Researcher: The target is a YCII-related domain-containing protein: MTWFIIDTTYTDDRDLLQATRPAHRDYLRALVDRGVVVGAGPWGDDLGGMFIAAVADRAELDAVLAADPYTTEGVVARQVVREWKPVLGRIAQP

The starting binder is a nanobody: QVQLQESGGGLVQAGGSLRLSCTTSGFTSSSNNMSWFRQAPGEEREFVGAIFEKIGSTDYADSVKGRFTISRDNAKNTFYLQMNSLKTEDTAVYYCARGGRRSDGRYSLVWGQGTQVTVSS

Here is the predicted structure of the unmutated complex.
């Protein structure tokens, strides 16, 4: 399994963001249940969000991102993806 | 040219029920997203609830949860807001909105003109 951090910047259309957020959260919740998403949430300023994915490779991650309601409905203005290796902390422990 | 038309607003007594309709006319984008907002005089526009058509996902603002229900008519381009146990604080102009792609390629909500709901005590 390879872990990725996905840092998303939202569109400045706050109504579009709010209208899409329930579908996005349901989508991620299903992925959490399947072990694909390790954790997720908005940044403190709510101008973006972050989630951690555990997938086989970048191709699987790209499919996860493409199906996200935030992607299909145009909420994502920008996205930065970085591979991440948990070394310390509870998230790194069984 | 996408147009949304709300209907079904009016005057209703507290504790009563009302059903709003939102009908889409013209050719629409492939957006999966339909939502209701409301605005009371002197207040900011407030999210009421949304339905994501592709998967039928719905959610509601806490102030209306358990009292309001969004649904659609598969045979028509119509979405509904069923409002039960209405309170005077539900008095507002109600707007439906649908996600759409603008001619410049940007995504935005397309808004109806609004329908007034007045809940009397």
């Amino acid at each position: 399994m390879t872990w990725f951090i996905i840092d998303t910047t939202y569109t400045d259309d706050r109504d579009l963001l709010q209208a899409t957020r329930p579908a996005h959260r349901d989508y991620l919740r299903a992925l959490v249940d399947r072990g694909v998403v390790v954790g997720a949430g908005p940044w403190g300023d709510d101008l973006g969000g972050m989630f951690i994915a555990a997938v086989a490779d970048r191709a699987e991650l790209d499919a996860v991102l493409a199906a996200d309601p935030y992607t299909t409905e145009g909420v994502v203005a920008r996205q930065v993806v970085r591979e991440w290796k948990p070394v310390l902390g509870r998230i790194a422990q069984p | 040219q996408v147009q949304l038309q709300e209907s079904g607003g009016g005057l209703v007594q507290a504790g009563g029920s009302l059903r709003l309709s939102c009908t889409t006319s013209g050719f629409t984008s492939s957006s999966n997203n339909m939502s209701w907002f409301r605005q009371a005089p002197g207040e900011e526009r407030e999210f009421v609830g949304a339905i994501f058509e592709k998967i039928g996902s719905t959610d509601y603002a806490d102030s209306v949860k358990g009292r309001f229900t969004i649904s659609r008519d598969n045979a028509k381009n119509t979405f509904y807001l069923q409002m039960n146990s209405l309170k005077t604080e539900d008095t507002a102009v109600y707007y439906c909105a649908r996600g759409g792609r603008r001619s410049d390629g940007r995504y935005s909500l397309v808004w109806g003109q609004g329908t007034q709901v007045t809940v009397s005590s």

Where do they meet?

Modeller: All structures and binding effects here are computed predictions, not laboratory measurements. Numbering is sequential along each chain, not by an antibody scheme.

The site is largely helical and acidic. The binder's framework residues F37, R45, F47 and W111 cover target D15, Q18 and A19. CDR1 hydrogen-bonds to target T20 and E73, while CDR2 meets target P22, A23, D26, P69 and E73. In CDR3, R106 pairs with target D12, Y107 rests on target E73 and G74, and L109 lies against target D15, L16 and A19.

Researcher: If we introduce S31T, A50Y, Y107F and L109N, should we expect the binder to improve?

Modeller: No, expect a large decline. The design has no reliable pose, so new contacts are unknown. Tyrosine may crowd target A19, or asparagine may replace leucine's packing poorly, but neither mutation is isolated. The starting binder remains the parent sequence.

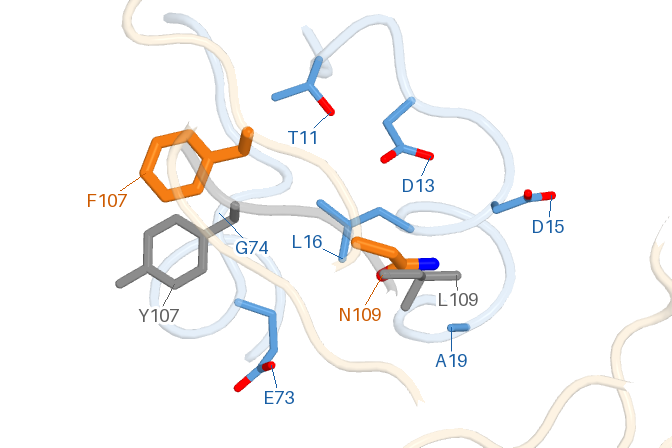
Y107F and L109N near target D15, L16, A19, E73 and G74, with old side chains gray, new ones orange and target residues blue. Dashes in these pictures mark polar contacts in a single prediction; the discussion ignores those that don't recur across predictions.

Researcher: Weaker or stronger: the binder with F52I?

Modeller: Stronger, by prediction. In CDR2, phenylalanine touches target A23, P69 and E73, whereas isoleucine sits against target A23 and D26. The smaller, branched side chain may fit that helix better. F52I enters the parent sequence.

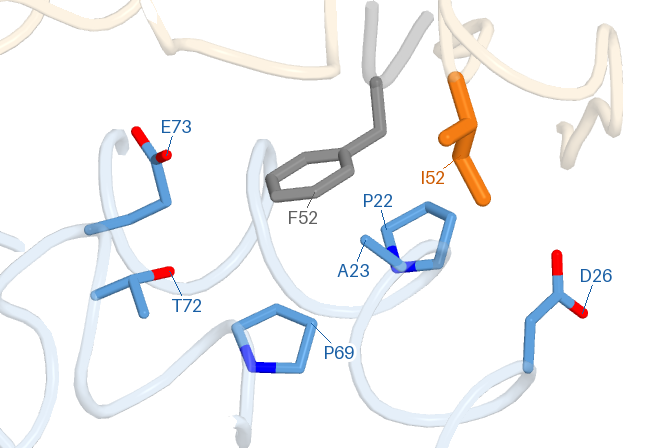
F52I with target A23, D26, P69 and E73.

Researcher: How do S31G, A50V, G99K and Y107K alter the interaction?

Modeller: They leave the predicted interaction essentially unaltered. Position 31 loses its faint touch on target E73, while V50 firms up contact with target P22. K99 forms a salt bridge to target E73, which glycine only grazes. K107 trades packing on target G74 for a hydrogen bond to target T72's backbone. Binder S57 loses its bond to target D26, so gains and losses may cancel. None is kept.

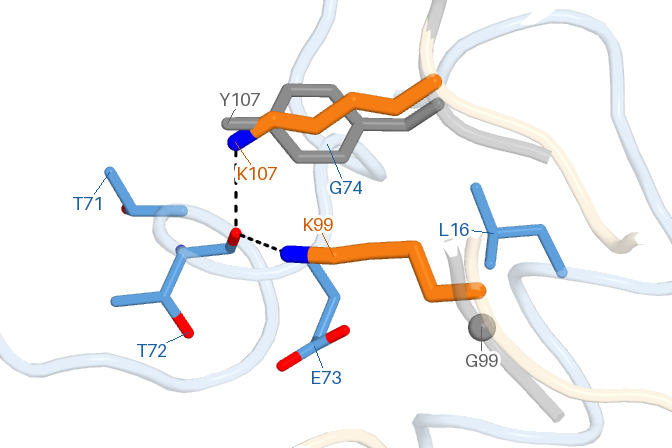
Y107K and G99K with target T72, E73 and G74.

Researcher: Should we expect an improvement from D59I?

Modeller: No, expect a steep decline. This CDR2 aspartate lies against target P22, and with isoleucine the binder cannot be placed confidently. The position may need a polar side chain despite its nonpolar neighbour. D59 stays.

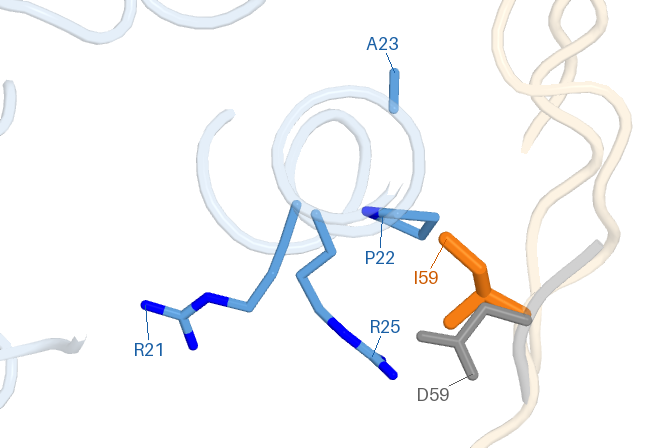
D59I laid onto the earlier design's pose, near target R21, P22, A23 and R25.

Researcher: Weaker or stronger with S31H, S35I, I52W and Y107N?

Modeller: Much weaker in the prediction, with no dependable pose. In the parent sequence, S35 meets target A19, I52 meets target A23 and D26, and Y107 covers target E73 and G74. Extra bulk against the helix or loss of the tyrosine ring could be responsible. All four are dropped.

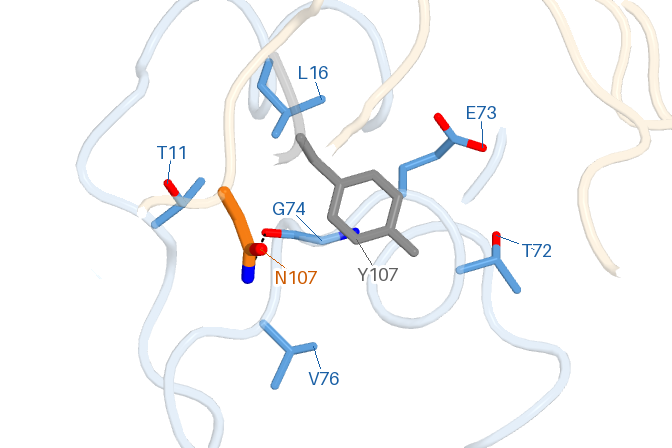
Y107N with target T72, E73 and G74.

Researcher: How does S35T alter the interaction?

Modeller: Predicted binding is about the same. Serine and threonine both rest against target A19, so this CDR1 position seems to tolerate an added methyl group without benefit. S35 stays.

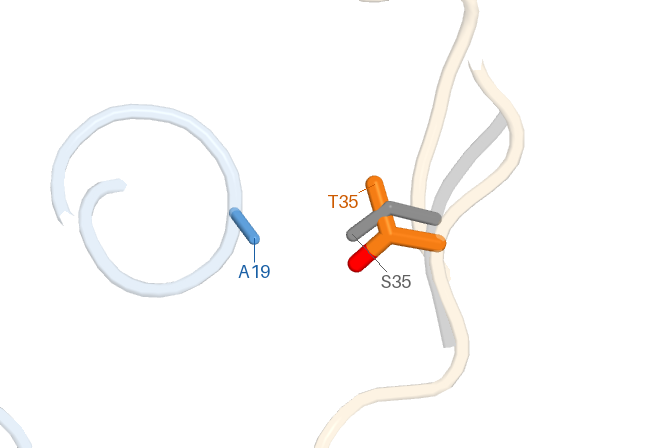
S35T beside target A19.

Researcher: If we introduce S31R, N32Y, S35L and Y107K, should the binder improve?

Modeller: No, expect a large decline. Binder S31 and N32 contribute little contact beforehand, while S35 meets target A19 and Y107 meets target E73 and G74. Leucine may be too large at 35, but without a trustworthy pose the cause is unresolved. The parent sequence stands.

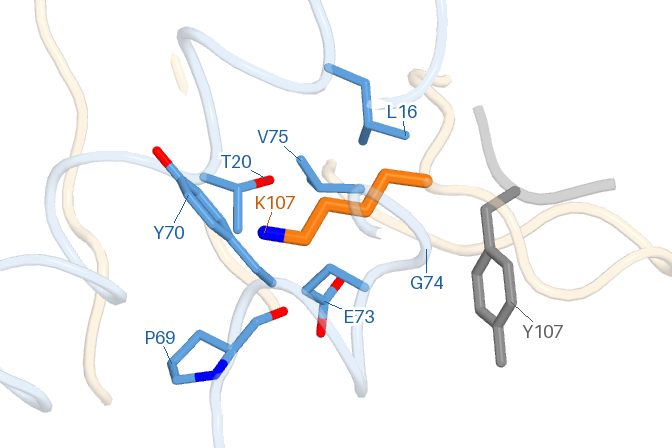
Y107K laid onto the earlier design's pose, near target L16, E73 and G74.

Researcher: Weaker or stronger: the binder with G99N?

Modeller: Stronger, as modelled. Glycine in CDR3 only brushes target E73. Asparagine hydrogen-bonds to that glutamate's backbone and side chain and touches target L16, while binder I52 gains contact with target P22. The amide probably suits this spot because it can donate to both carbonyl and carboxylate oxygens. G99N is carried forward.

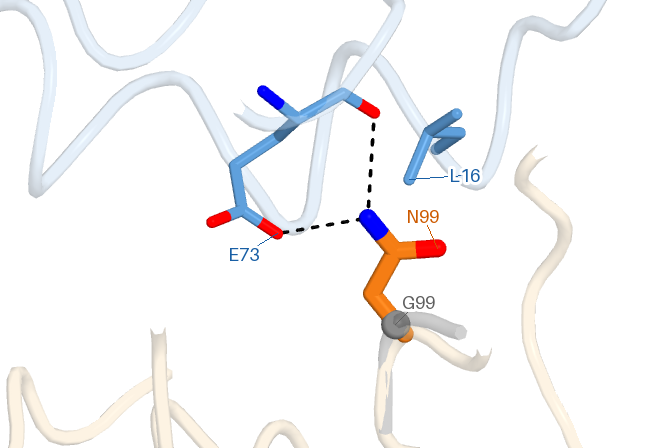
G99N with target L16 and E73.

Researcher: What do S29G, S35K, Y107F and S108Y do to the interaction?

Modeller: The predicted interaction is greatly diminished. K35 keeps contact with target A19 and adds a salt bridge to target E73, but F107 lacks tyrosine's hydrogen bond to target T72's backbone. Positions 29 and 108 remain peripheral. The pose shifts, pulling binder F47 off target Q18 and binder I52 off target P22 and A23, which may outweigh the new charge pair. None is retained.

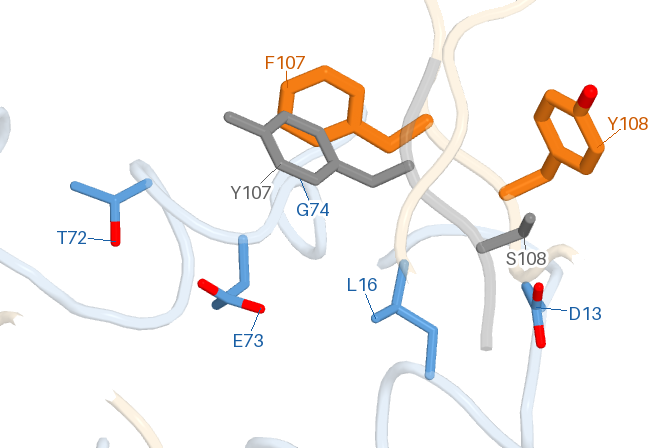
Y107F and S108Y with target D13, T72, E73 and G74.

Researcher: Would S30D improve the binder?

Modeller: No, expect no meaningful change. This CDR1 serine scarcely reaches target E73, and aspartate makes no lasting contact, as suits a position on the rim. The parent sequence is unchanged.

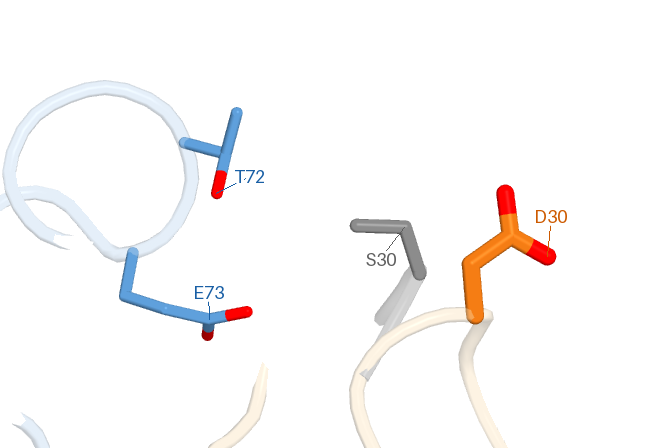
S30D near target T72 and E73.

Researcher: Weaker or stronger with N33L?

Modeller: Neither, by prediction. Asparagine here only grazes target A23, whereas leucine packs against target A19 and E73 and bonds to the latter through its own backbone. However, the pose moves: binder I52 leaves target P22 and A23, and binder S57 loses its bond to target D26. The exchange appears even, and the design is set aside.

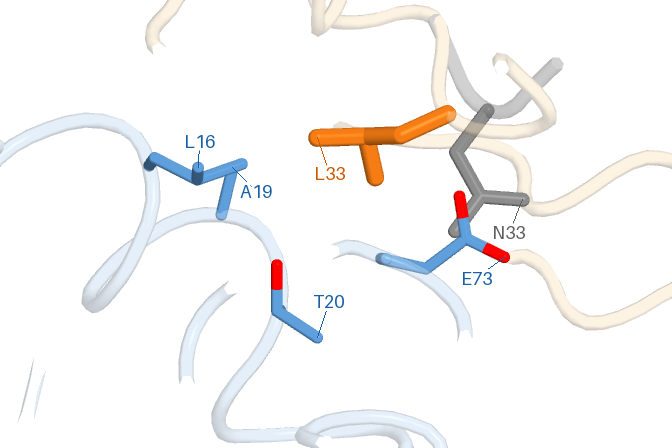
N33L with target L16, A19, T20 and E73, the old binder laid onto the new pose.

Researcher: How do S30D, N33L, S57T and G100A together alter the interaction?

Modeller: The predicted interaction is enhanced. L33 again engages target A19 and E73, binder N32 adds packing and a backbone hydrogen bond to that glutamate, and binder I52 moves onto it from target P22 and A23. T57 gives up serine's bond to target D26, D30 skims target T72, and position 100 still has no steady contact.

Since S30D and N33L are each neutral alone, the gain presumably involves S57T, G100A or the combination, perhaps through loop shape. All four join the parent sequence.

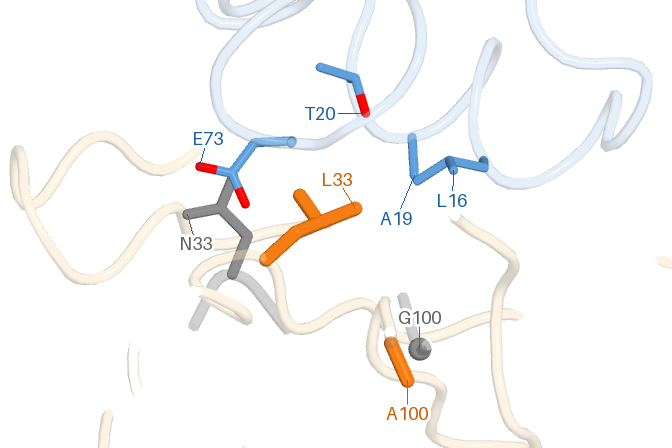
N33L and G100A with target L16, A19, T20 and E73, the old binder laid onto the new pose.

Researcher: If we introduce N99G, should we expect an improvement?

Modeller: No, expect a decline. Glycine loses asparagine's hydrogen bonds to target E73, and binder N32 and S108 lose packing on target E73 and D13, respectively. A new bond from binder S31 to the glutamate apparently cannot compensate. The amide seems valuable in this background too, and N99 stays.

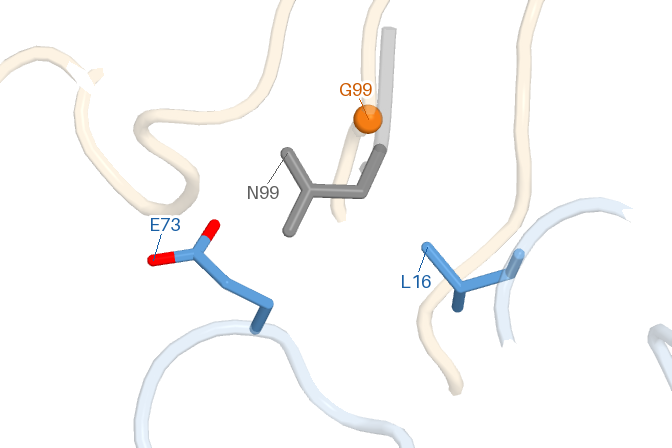
N99G with target L16 and E73.

Researcher: Weaker or stronger: the binder with D104S?

Modeller: Neither, as computed. This CDR3 position has no persistent target contact with either side chain, which may be why removing its charge matters little against an acidic site. D104 stays.

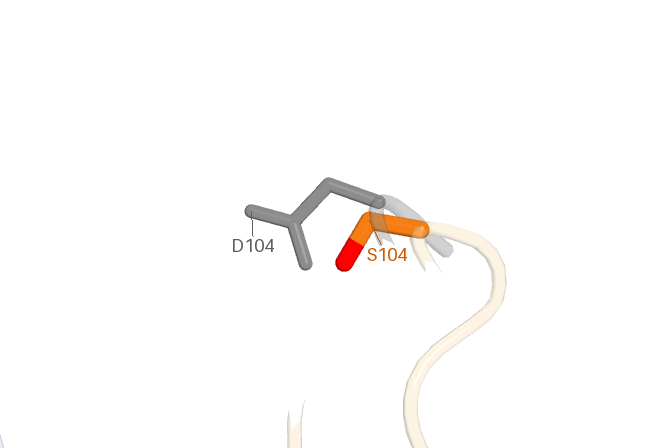
D104S, with no target residue close enough to draw.

Researcher: How do N32P, Y107K, S108K and L109I affect the interaction?

Modeller: It is predicted to be sharply diminished. Proline, which has no hydrogen bond donor, loses asparagine's bonds to target E73. K108 leaves target D13, and I109 keeps leucine's packing but loses its backbone bond to that aspartate. K107 gains a salt bridge to target E73 while leaving target G74. The lost bonds may dominate, though no single mutation can be blamed. None is kept.

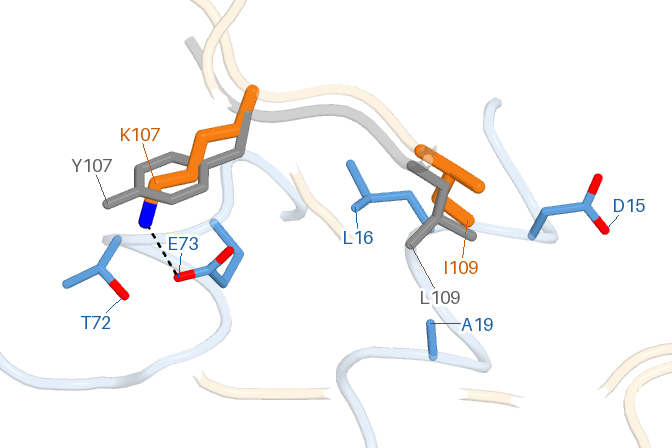
Y107K and L109I with target D15, L16 and E73, the old binder laid onto the new pose.

Researcher: Should N32S, N99I, Y107N and S108K improve the binder?

Modeller: No, expect a large decline. S32 lets go of target E73, and I99 replaces hydrogen bonds with packing on target L16 and E73. N107 bonds to that glutamate but leaves target G74, K108 leaves target D13, and the pose shifts. Dismantling the polar contacts at 32 and 99 is a plausible cause. The parent sequence stands.

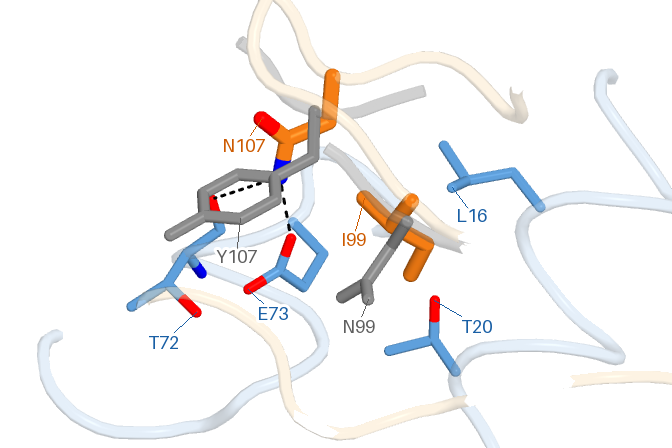
Y107N and N99I with target L16, T20, T72 and E73, the old binder laid onto the new pose.

Researcher: Weaker or stronger with D59N?

Modeller: Neither, in the prediction. Asparagine keeps the contact with target P22 and turns a like-charge approach to target D26 into a hydrogen bond. Binder Y107 loses its packing on target E73, possibly offsetting that. The negative charge seems dispensable, but D59 remains.

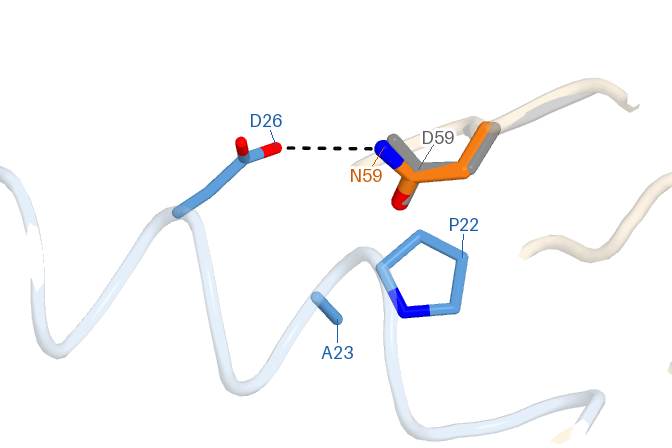
D59N with target P22, A23 and D26.

Researcher: How does D59I alter the interaction in this parent sequence?

Modeller: The modelled interaction is greatly diminished again. Aspartate sits on target P22, close to target D26, while isoleucine yields no credible pose. Since asparagine is tolerated, lost polarity or the branched shape is a likelier cause than lost charge. The mutation is dropped.

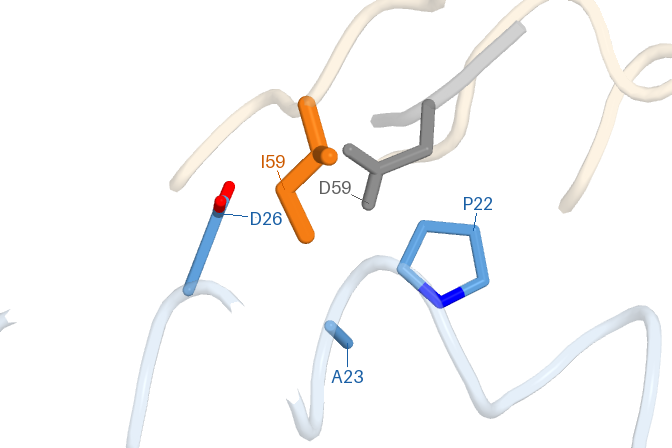
D59I with target P22, A23 and D26.

Researcher: Which design is best overall?

Modeller: The one carrying S30D, N33L, F52I, S57T, G99N and G100A: QVQLQESGGGLVQAGGSLRLSCTTSGFTSDSNLMSWFRQAPGEEREFVGAIIEKIGTTDYADSVKGRFTISRDNAKNTFYLQMNSLKTEDTAVYYCARNARRSDGRYSLVWGQGTQVTVSS

It is predicted to be far better than the start, with moderate confidence in its interface.

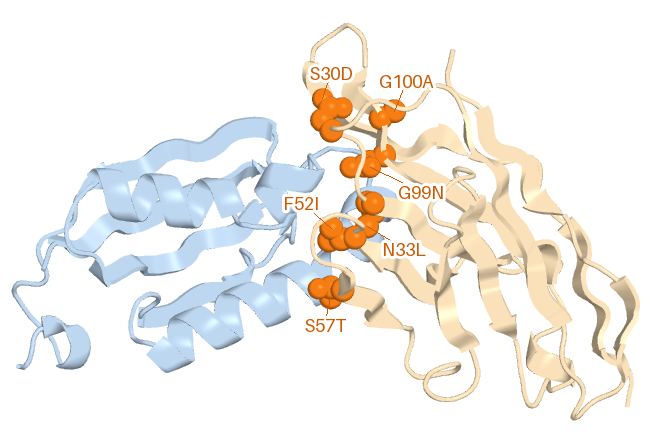
The final complex, with the target pale blue, the binder pale orange and side chains that differ from the start as orange spheres.

Researcher: What does this target want from a binder?

Modeller: The predictions favor surrounding target E73 with neutral hydrogen bond donors, binder N99 and N32, and with packing from binder L33, I52 and Y107. Asparagine at 99 and isoleucine over phenylalanine at 52 have the clearest individual support. Large hydrophobic side chains, binder F37, F47, L109 and W111, cover the target surface from D15 to P22, while binder S108 and the L109 backbone hold target D13.

They also favor a small residue at binder position 35, serine or threonine, and aspartate or asparagine at 59, where isoleucine is the mutation to avoid. Bulk at 35 and replacements at 32 or 107 to 109 look risky, though that evidence comes only from combined mutations. Positive charge is no shortcut on this acidic site: no design that adds a lysine salt bridge to target E73 is predicted to bind better.